The target is the ribonuclease P protein component from Synergistota.

Target sequence: MRAFFIFPSQDRLKKGWQFDQVFRTGRRESGALVRLLFMVSPDGQTRYGVAVGKQQGTSPLRSRGKRLLRESLRRLRPWVKDGFWIVCMIKSNALGSGAKEVYQDMAKLFKRAGLLKSEWPGPDWFVDRRQGRR

Starting minibinder sequence: GDVELAEAALNRILAYAEAGDEEGAQDLLRQVNHSYVDMDEEDEPELEFDLTGKPQYIDEDELWAAEDAESAEELFAAFRTFLENFLERVEQ

Folding the sequences together gives this model.
């Protein structure tokens, strides 16, 4: 996988207090498949979290939800503006959706929220090319 | 358990509604919503109102209707509805 389209650990929200800040103060945007919560970053660095609702009682289904979000984020990340903490939540009705549909919904939300740089080439699922994915 | 926590939360939202305390209701909703989502947290937050012992009875649309409320009155009503319906589903 090319380094340009990765989702590295330093870009992730990890601590409960970080998520708590986003839930407390974040703005919301909602699409058909994804919700965003986002705030101005207190440390100047853009960081991401992924979230799935616990009503899905099976670990494989929740893991699939998180994977769908991460695949979308790594395709958008090169064009996301600096200075935001962003939590992406997949809706329960999207857990059966394909990754392309989740990405397109997320991309629309990021653009509506003003989170994308002007250089973003638009919603292209294949922007990362097929580098060993199955 | 979750029944006792949900009953306590319901009593608290009713008191917030009587007092007009929107900030209290928002903080309670934040705790419930934070406890509800599965995230890649390295530590677990300590939340007073954690209803996730029975997550199958949480209705996501009802919870987000409260998050999307545009007034204090709408918030109080939507969150009360969420808690009342949760209790009913758990006790069926």
């Amino acid at each position: 996988m090319r380094a340009f389209f990765i989702f590295p650990s330093q870009d992730r929200l990890k601590k409960g207090w970080q998520f708590d800040q986003v839930f407390r103060t974040g703005r919301r945007e909602s699409g058909a498949l994804v919700r965003l919560l986002f705030m101005v970053s207190p440390d100047g660095q853009t960081r991401y979290g992924v979230a799935v609702g616990k009503q899905q009682g099976t670990s494989p289904l929740r893991s699939r939800g998180k994977r769908l979000l991460r695949e979308s984020l790594r395709r958008l990340r090169p064009w996301v503006k600096d200075g935001f903490w962003i939590v992406c939540m997949i809706k329960s009705n999207a857990l059966g959706s394909g990754a392309k549909e989740v990405y397109q919904d997320m991309a629309k939300l990021f653009k509506r929220a003003g989170l994308l740089k002007s250089e973003w080439p638009g919603p292209d699922w294949f922007v990362d090319r097929r580098q060993g994915r199955r | 358990g979750d029944v006792e926590l949900a009953e306590a939360a319901l009593n608290r939202i009713l008191a917030y509604a009587e007092a007009g305390d929107e900030e209290g209701a928002q903080d309670l909703l934040r705790q419930v919503n934070h406890s509800y989502v599965d995230m890649d947290e390295e530590d677990e937050p300590e939340l007073e109102f954690d209803l996730t012992g029975k997550p199958q009875y949480i209705d996501e649309d009802e919870l987000w209707a409260a998050e999307d409320a545009e007034s204090a009155e709408e918030l109080f009503a939507a969150f009360r509805t969420f808690l009342e319906n949760f209790l009913e589903r758990v006790e069926q």

All structures and binding effects described here come from computation rather than measurement.

## Candidate 1: p.Glu62Asp

This mutation shortens binder Glu62, a helix 3 residue with no lasting target contact. Following p.Glu62Asp, the complex is predicted to be far less stable than with the starting design. No reliable pose emerges, and the contacts do not explain the loss.

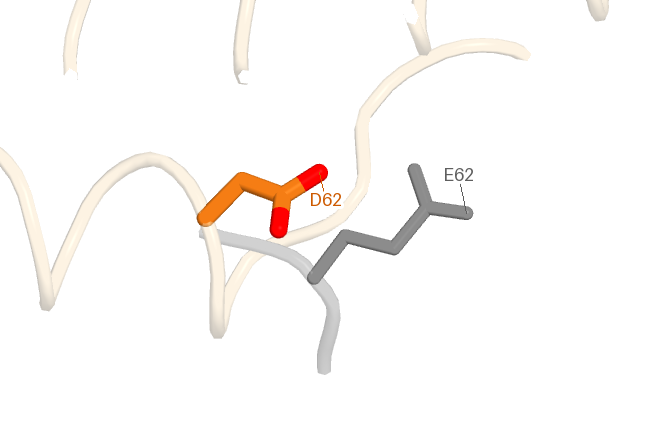
The p.Glu62Asp site, with the old side chain gray and the new one orange; target residues, blue elsewhere, are too distant to be drawn. The close-ups each come from a single predicted structure, whose polar contacts are dashed; the text counts only contacts that most of the models share.

## Candidate 2: p.Asn33Val, p.Glu42Trp, p.Asp68Met

Binder Asn33 (helix 2) rests on target Phe23, while Glu42 (loop) and Asp68 (helix 3) form salt bridges with target Lys15 and Arg35. The mutant complex is likely far looser than the starting one. Its geometry is uncertain, but removing acids that face basic residues may contribute.

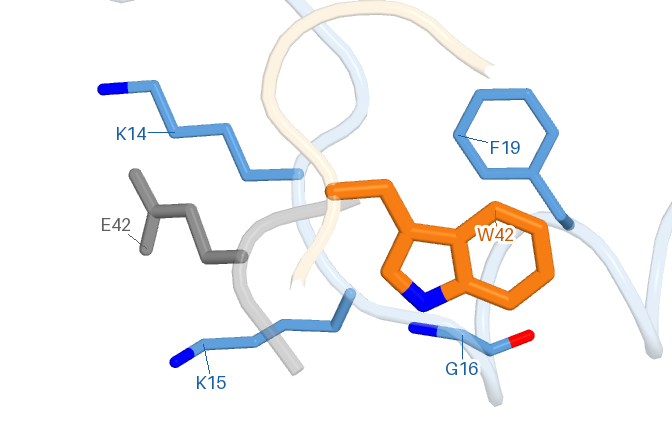
p.Glu42Trp beside target Lys14, Lys15, Gly16 and Phe19.

## Candidate 3: p.Trp64Tyr

Binder Trp64, in helix 3, lies against target Arg35 and Met89. In this binder, p.Trp64Tyr sharply reduces predicted binding. No dependable pose results; the smaller ring may cover this patch less well than the indole.

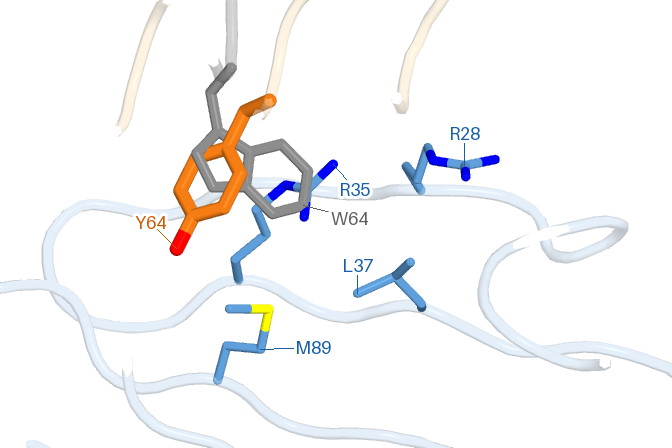
p.Trp64Tyr with target Arg28, Arg35, Leu37 and Met89.

## Candidate 4: p.Leu14Glu, p.Pro55Val

Binder Leu14 (helix 1) makes no persistent target contact, and Pro55 (loop) touches target Lys54. When introduced together, the mutations are expected to impair binding. The binder cannot be placed reliably, and exchanging a hydrophobic residue for a charged one may disturb its fold.

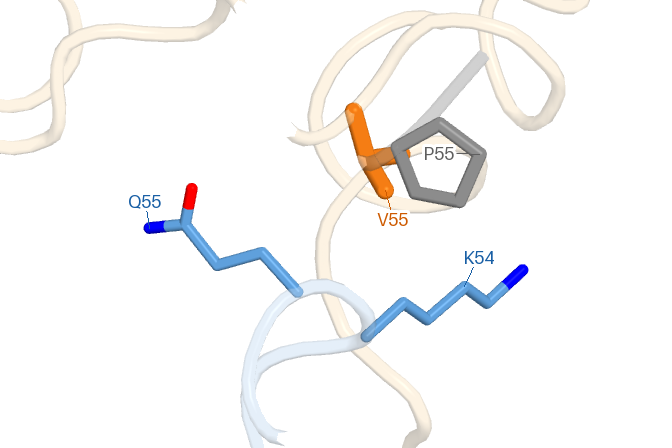
p.Pro55Val beside target Lys54 and Gln55.

## Candidate 5: p.Glu60Asp

Binder Glu60, in helix 3, hydrogen-bonds to target Gln55 and Ser92. Following p.Glu60Asp, the modelled complex is much less stable. Its pose is unresolved, but aspartate, with the same charge and one less methylene, may fall short of these partners.

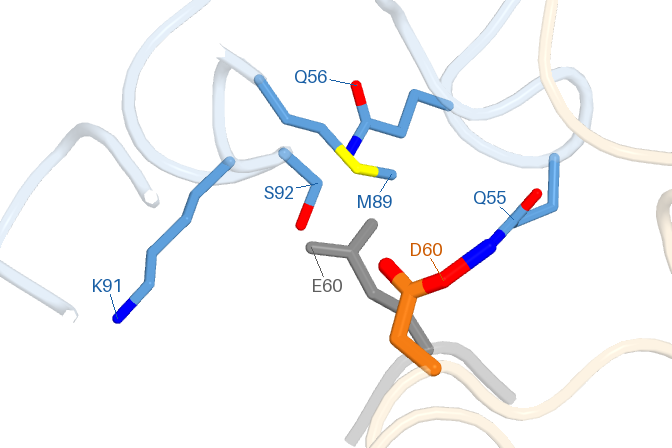
p.Glu60Asp near target Gln55, Gln56, Lys91 and Ser92.

## Candidate 6: p.Val37Tyr, p.Glu46Asp, p.Pro55Val

Binder Val37, in strand 1, sits against target Phe23 and Met89. Of the binder's loop residues, Pro55 meets target Lys54 and Glu46 has no regular partner. The complex bearing these mutations is predicted to be far tighter, making this the best design so far.

Tyr37 keeps the valine's contacts and extends to target Ala51 and Gly53, while Asp46 and Val55 behave like their predecessors. Binder Glu23 and Gln26 also engage target Arg24, as binder Arg30 moves to target Asp20. The aromatic ring plausibly fills space beside small target residues, although its contribution is not isolated.

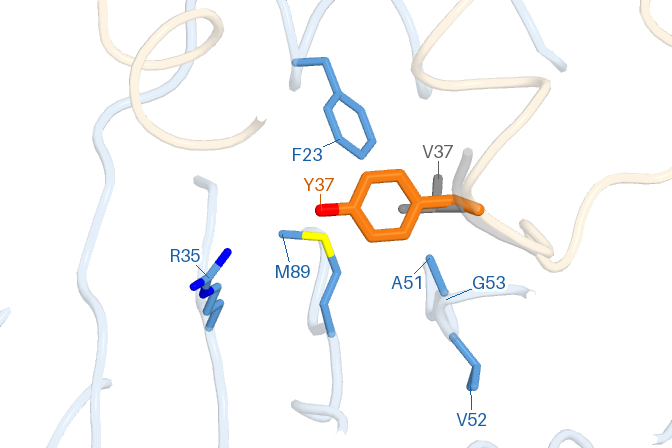
p.Val37Tyr among target Phe23, Ala51, Gly53 and Met89.

## Candidate 7: p.Tyr36Pro, p.Glu41Gln

Binder Tyr36, ending helix 2, hydrogen-bonds to target Gln55 and, backbone to backbone, to target Lys54. The binder's loop residue Glu41 touches target Phe19. In this binder, the pair greatly reduces computed binding. No clear pose forms, perhaps because proline constrains the backbone and lacks an amide hydrogen.

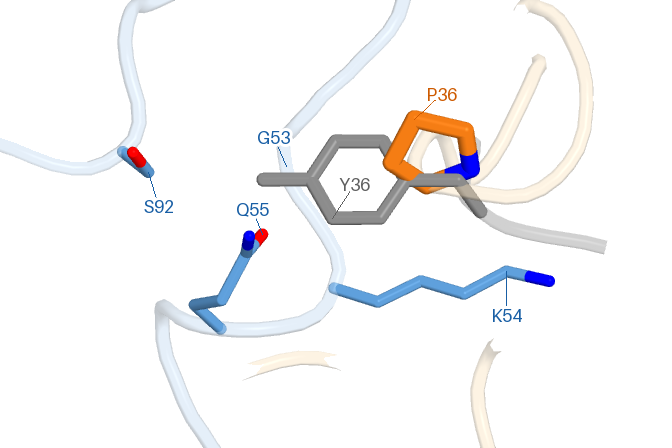
p.Tyr36Pro with target Gly53, Lys54, Gln55 and Ser92.

## Candidate 8: p.Tyr36Glu, p.Asp61Trp

Binder Tyr36 also lies over target Gly53 and Gln55, and Asp61 (helix 3) pairs with target Arg35. When introduced into this binder, the mutations severely impair predicted binding. The new contacts are uncertain; losing the ring, the salt bridge or both could be responsible.

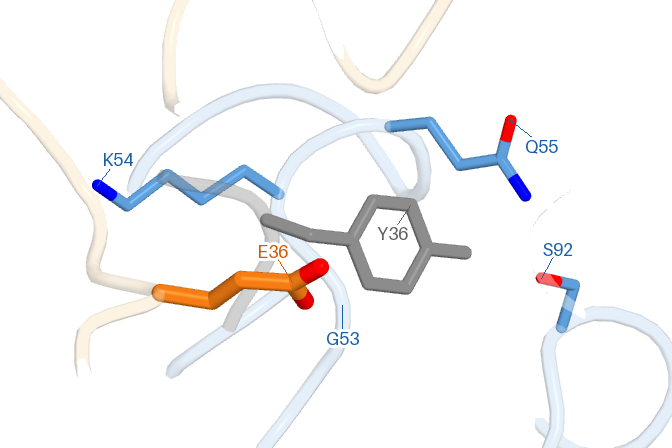
p.Tyr36Glu laid onto the earlier pose, near target Gly53, Lys54 and Gln55.

## Candidate 9: p.Tyr37Phe, p.Trp64Phe, p.Glu67Met

Binder Tyr37 and Trp64 share target Met89, while Glu67 (helix 3) touches target Phe23 and makes a backbone hydrogen bond with target Arg28. Following these mutations, the complex is predicted to be about equally stable, and they are not carried forward.

Phe37 retains the tyrosine's contacts, suggesting that the hydroxyl is dispensable. Phe64 loses target Arg28 and Leu37, and Met67 keeps only target Phe23. Gains and losses may cancel.

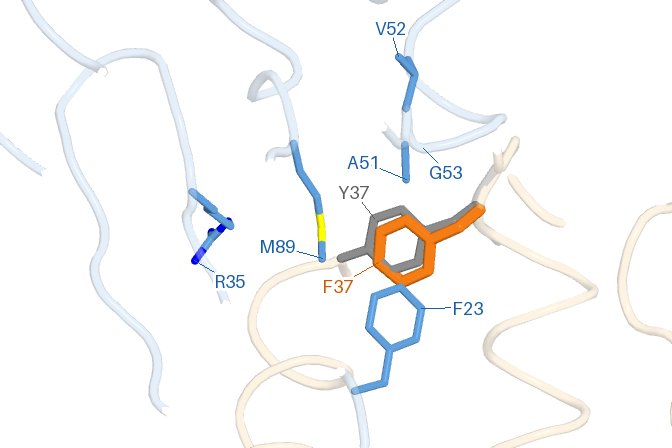
p.Tyr37Phe among target Phe23, Ala51, Gly53 and Met89.

## Candidate 10: p.Gln26Arg, p.His34Ile, p.Glu67Leu

In binder helix 2, Gln26 touches target Arg24 and His34 hydrogen-bonds to target Asp20 and Lys54; binder Glu67 adjoins target Phe23. The mutant complex is likely much looser than with the best design so far.

The binder shifts: Arg26 has no stable partner, Ile34 moves onto target Phe23 and Met89, and Leu67 keeps only the backbone bond to target Arg28. Repulsion from target Arg24 and lost hydrogen bonds are plausible causes.

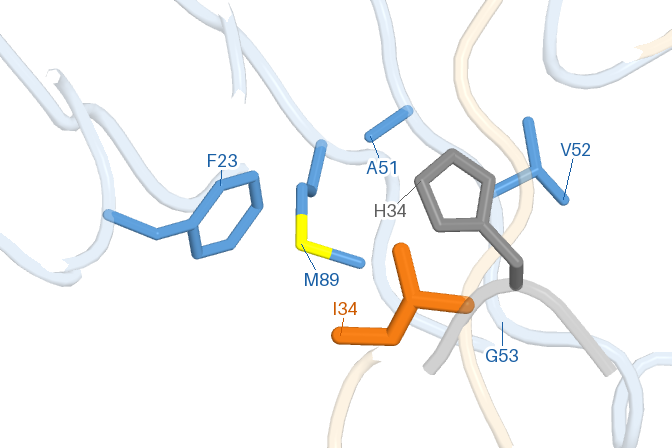
p.His34Ile near target Phe23 and Met89, with the old binder laid onto the new pose.

## Candidate 11: p.Glu67Met

Binder Glu67, which contacts target Phe23 and Arg28, now changes alone. In this binder, p.Glu67Met boosts predicted binding and is carried forward.

Met67 stays on target Phe23 without the backbone bond to Arg28, and binder Thr52 gains a hydrogen bond to target Lys54. A flexible, nonpolar side chain probably suits the aromatic ring better than a carboxylate does. The accompanying mutations in candidate 9 may have masked this benefit.

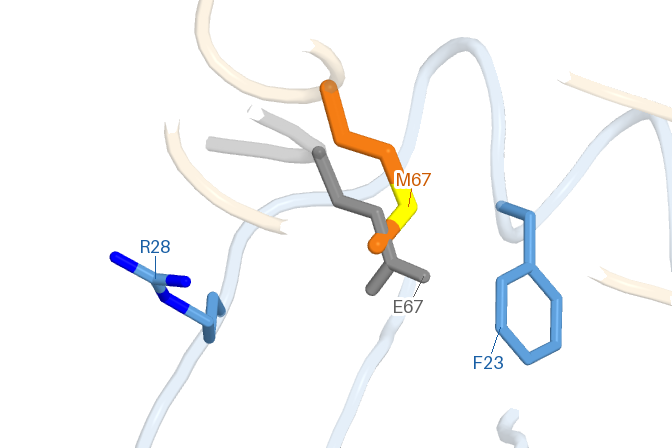
p.Glu67Met beside target Phe23 and Arg28.

## Candidate 12: p.Arg30Tyr, p.Asp40Pro

Binder Arg30 (helix 2) touches target Asp20, while Asp40 (loop) bonds to the backbone of target Val50 and pairs with target Arg70. When introduced together, the mutations are expected to impair binding greatly.

Tyr30 still meets target Asp20, but Pro40 merely rests on target Val50. Proline offers neither an amide hydrogen nor a charge, which may explain much of the loss.

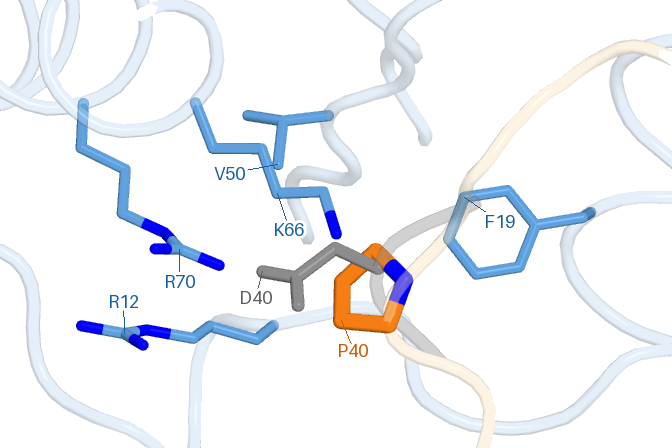
p.Asp40Pro with target Val50, Lys66 and Arg70.

## Candidate 13: p.Tyr36Lys, p.Met67Glu

Binder Tyr36 lies against target Gln55, and Met67 against target Phe23. Following these mutations, the computed complex is far less stable.

Lys36 preserves the hydrogen bonds but not the packing, and Glu67 trades target Phe23 for a salt bridge with target Arg28. Undoing the methionine gain probably adds to the cost of losing the ring.

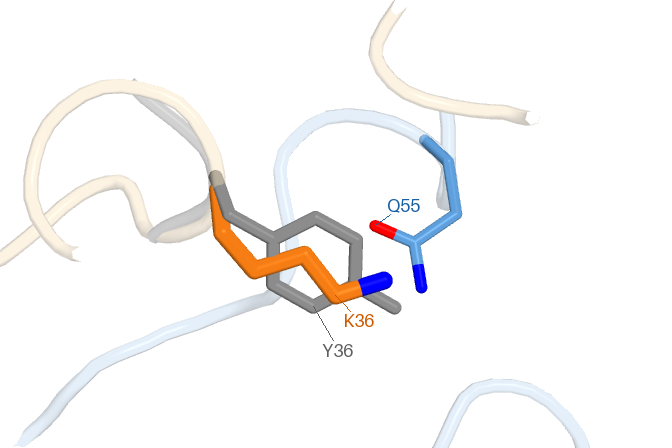
p.Tyr36Lys beside target Gln55.

## Candidate 14: p.Asp38Trp, p.Glu42Trp

Binder Asp38, in strand 1, forms salt bridges with target Arg62 and Lys66, and Glu42 bonds to the backbone of target Lys14. The complex bearing both tryptophans is likely far looser than with the best design so far.

Both positions keep their backbone hydrogen bonds, but the salt bridges vanish. Bulk appears to be a poor substitute for charge at this basic patch.

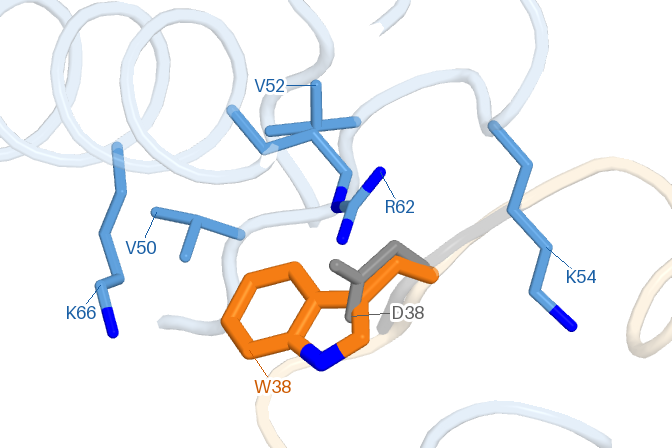
p.Asp38Trp with target Val52, Lys54, Arg62 and Lys66.

## Candidate 15: p.Glu23Trp, p.His34Gln, p.Glu41Asp

Binder Glu23 (helix 2) pairs with target Arg24, His34 bonds to target Asp20 and Lys54, and Glu41 touches target Phe19. In this binder, the mutations strongly reduce modelled binding.

Trp23 leaves target Arg24, Gln34 retains only target Asp20, and Asp41 stays on target Phe19. Weaker anchoring of helix 2 is a possible cause.

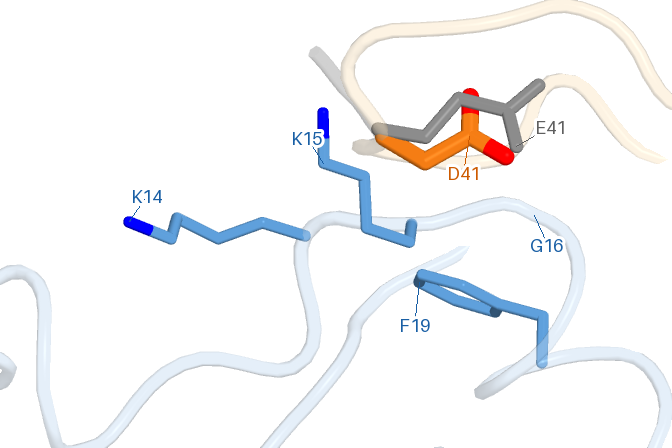
p.Glu41Asp near target Lys14, Lys15, Gly16 and Phe19.

## Candidate 16: p.Arg30Leu, p.Asp38Val, p.Glu60Leu

Binder Arg30 meets target Asp20, Asp38 pairs with target Arg62 and Lys66, and Glu60 now pairs with target Arg35. When introduced into this binder, the mutations drastically impair predicted binding. No trustworthy pose remains, possibly because nonpolar side chains cannot replace the salt bridges.

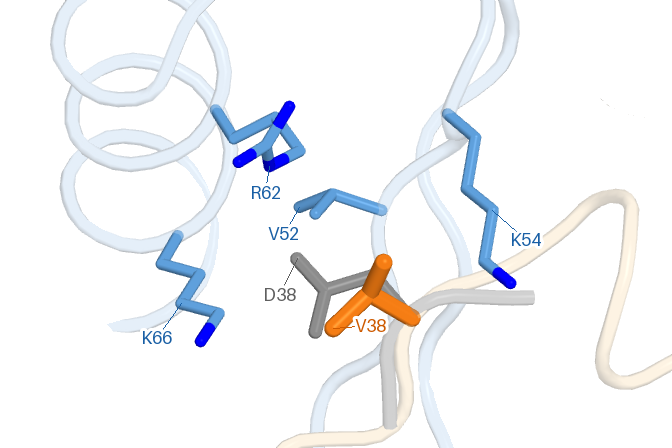
p.Asp38Val with target Val52, Lys54, Arg62 and Lys66.

## Candidate 17: p.Gln26Val

Binder Gln26 lies against target Arg24. Following p.Gln26Val, the complex is expected to be much less stable. Valine keeps this contact, so the interface offers no clear explanation, though β-branched residues generally fit helices poorly.

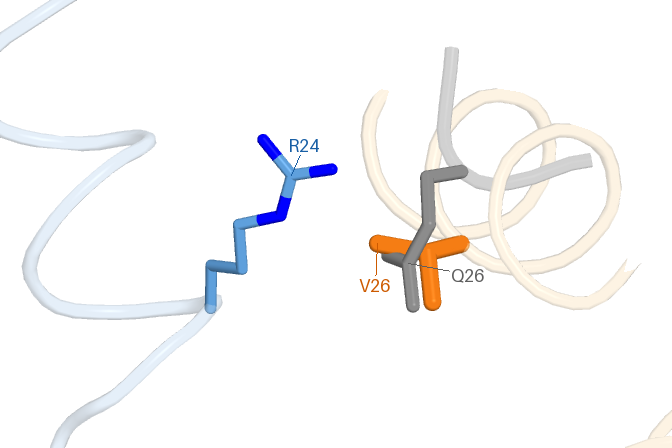
p.Gln26Val beside target Arg24.

## Candidate 18: p.Glu23Gly

Binder Glu23 forms a salt bridge with target Arg24. The complex bearing p.Glu23Gly is likely far looser than with the best design so far. Glycine makes no lasting contact, so the lost charge pair probably matters, perhaps alongside a more flexible helix.

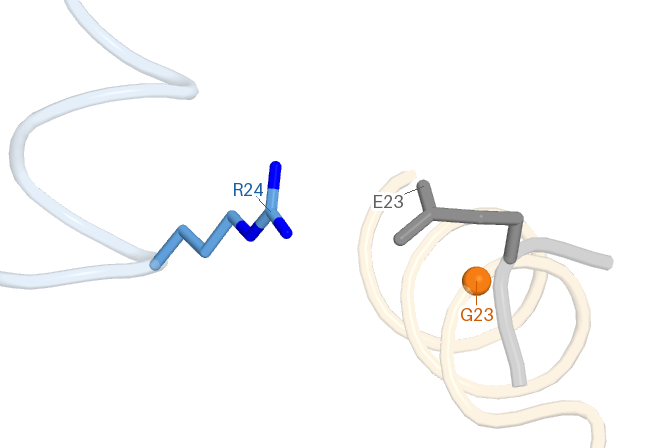
p.Glu23Gly beside target Arg24.

## Candidate 19: p.Asn33Arg, p.Glu41Ser

Binder Asn33 touches target Phe23, and Glu41 touches target Phe19. In this binder, the pair boosts predicted binding and is kept.

Arg33 remains on target Phe23 and adds a salt bridge to target Asp20, while Ser41 contacts target Lys15 as well as Phe19. Binder Trp64 reaches target Phe23 as Tyr37 leaves it. Arginine's long aliphatic stem and charged tip may suit these aromatic and acidic neighbours, but neither mutation is tested alone.

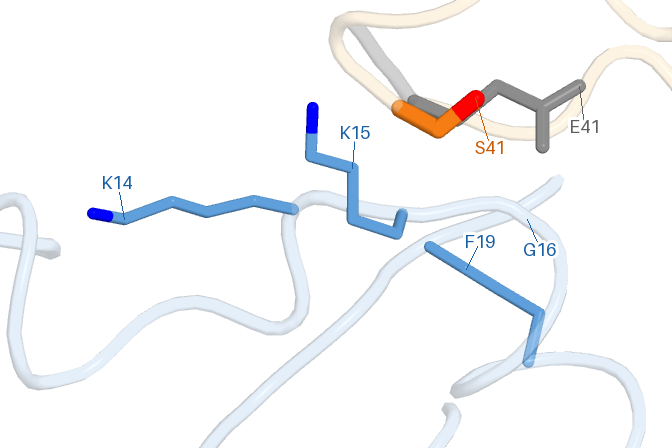
p.Glu41Ser near target Lys14, Lys15, Gly16 and Phe19.

## What the predictions favor

Candidate 19 is the best design overall, with far better predicted binding than the start. It carries p.Asn33Arg, p.Val37Tyr, p.Glu41Ser, p.Glu46Asp, p.Pro55Val and p.Glu67Met.

Final sequence: GDVELAEAALNRILAYAEAGDEEGAQDLLRQVRHSYYDMDSEDEPDLEFDLTGKVQYIDEDELWAAMDAESAEELFAAFRTFLENFLERVEQ

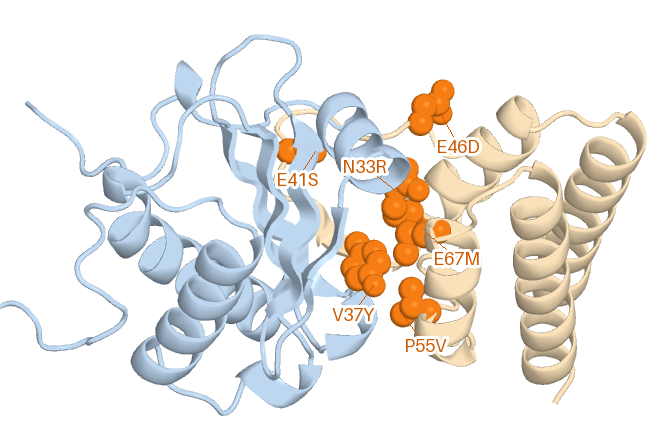
The final complex, with the target pale blue, the binder pale orange and side chains that differ from the start as orange spheres.

The predictions favor a binder whose residues 36, 38, 40 and 42 pair, backbone to backbone, with target Lys54, Val52, Val50 and Lys14. Around this segment, the largely basic surface calls for acids: binder Asp38 for target Arg62 and Lys66, Asp40 for target Arg70, and Glu23 for target Arg24. Target Asp20 is the acidic exception, met by binder Arg33 and His34.

The target's hydrophobic patch around Phe23 and Met89 appears best covered by an aromatic residue at binder position 37, tryptophan at 64 and methionine at 67, with binder Tyr36 against target Gln55 nearby.

The predictions disfavor proline at the backbone-pairing positions 36 and 40 and nonpolar replacements for salt-bridging acids, although most of this evidence comes from combined mutations. They also disfavor valine at 26, glycine at 23 and, in the starting design, aspartate at 60 or 62, so even a conservative change in a binder helix can be costly.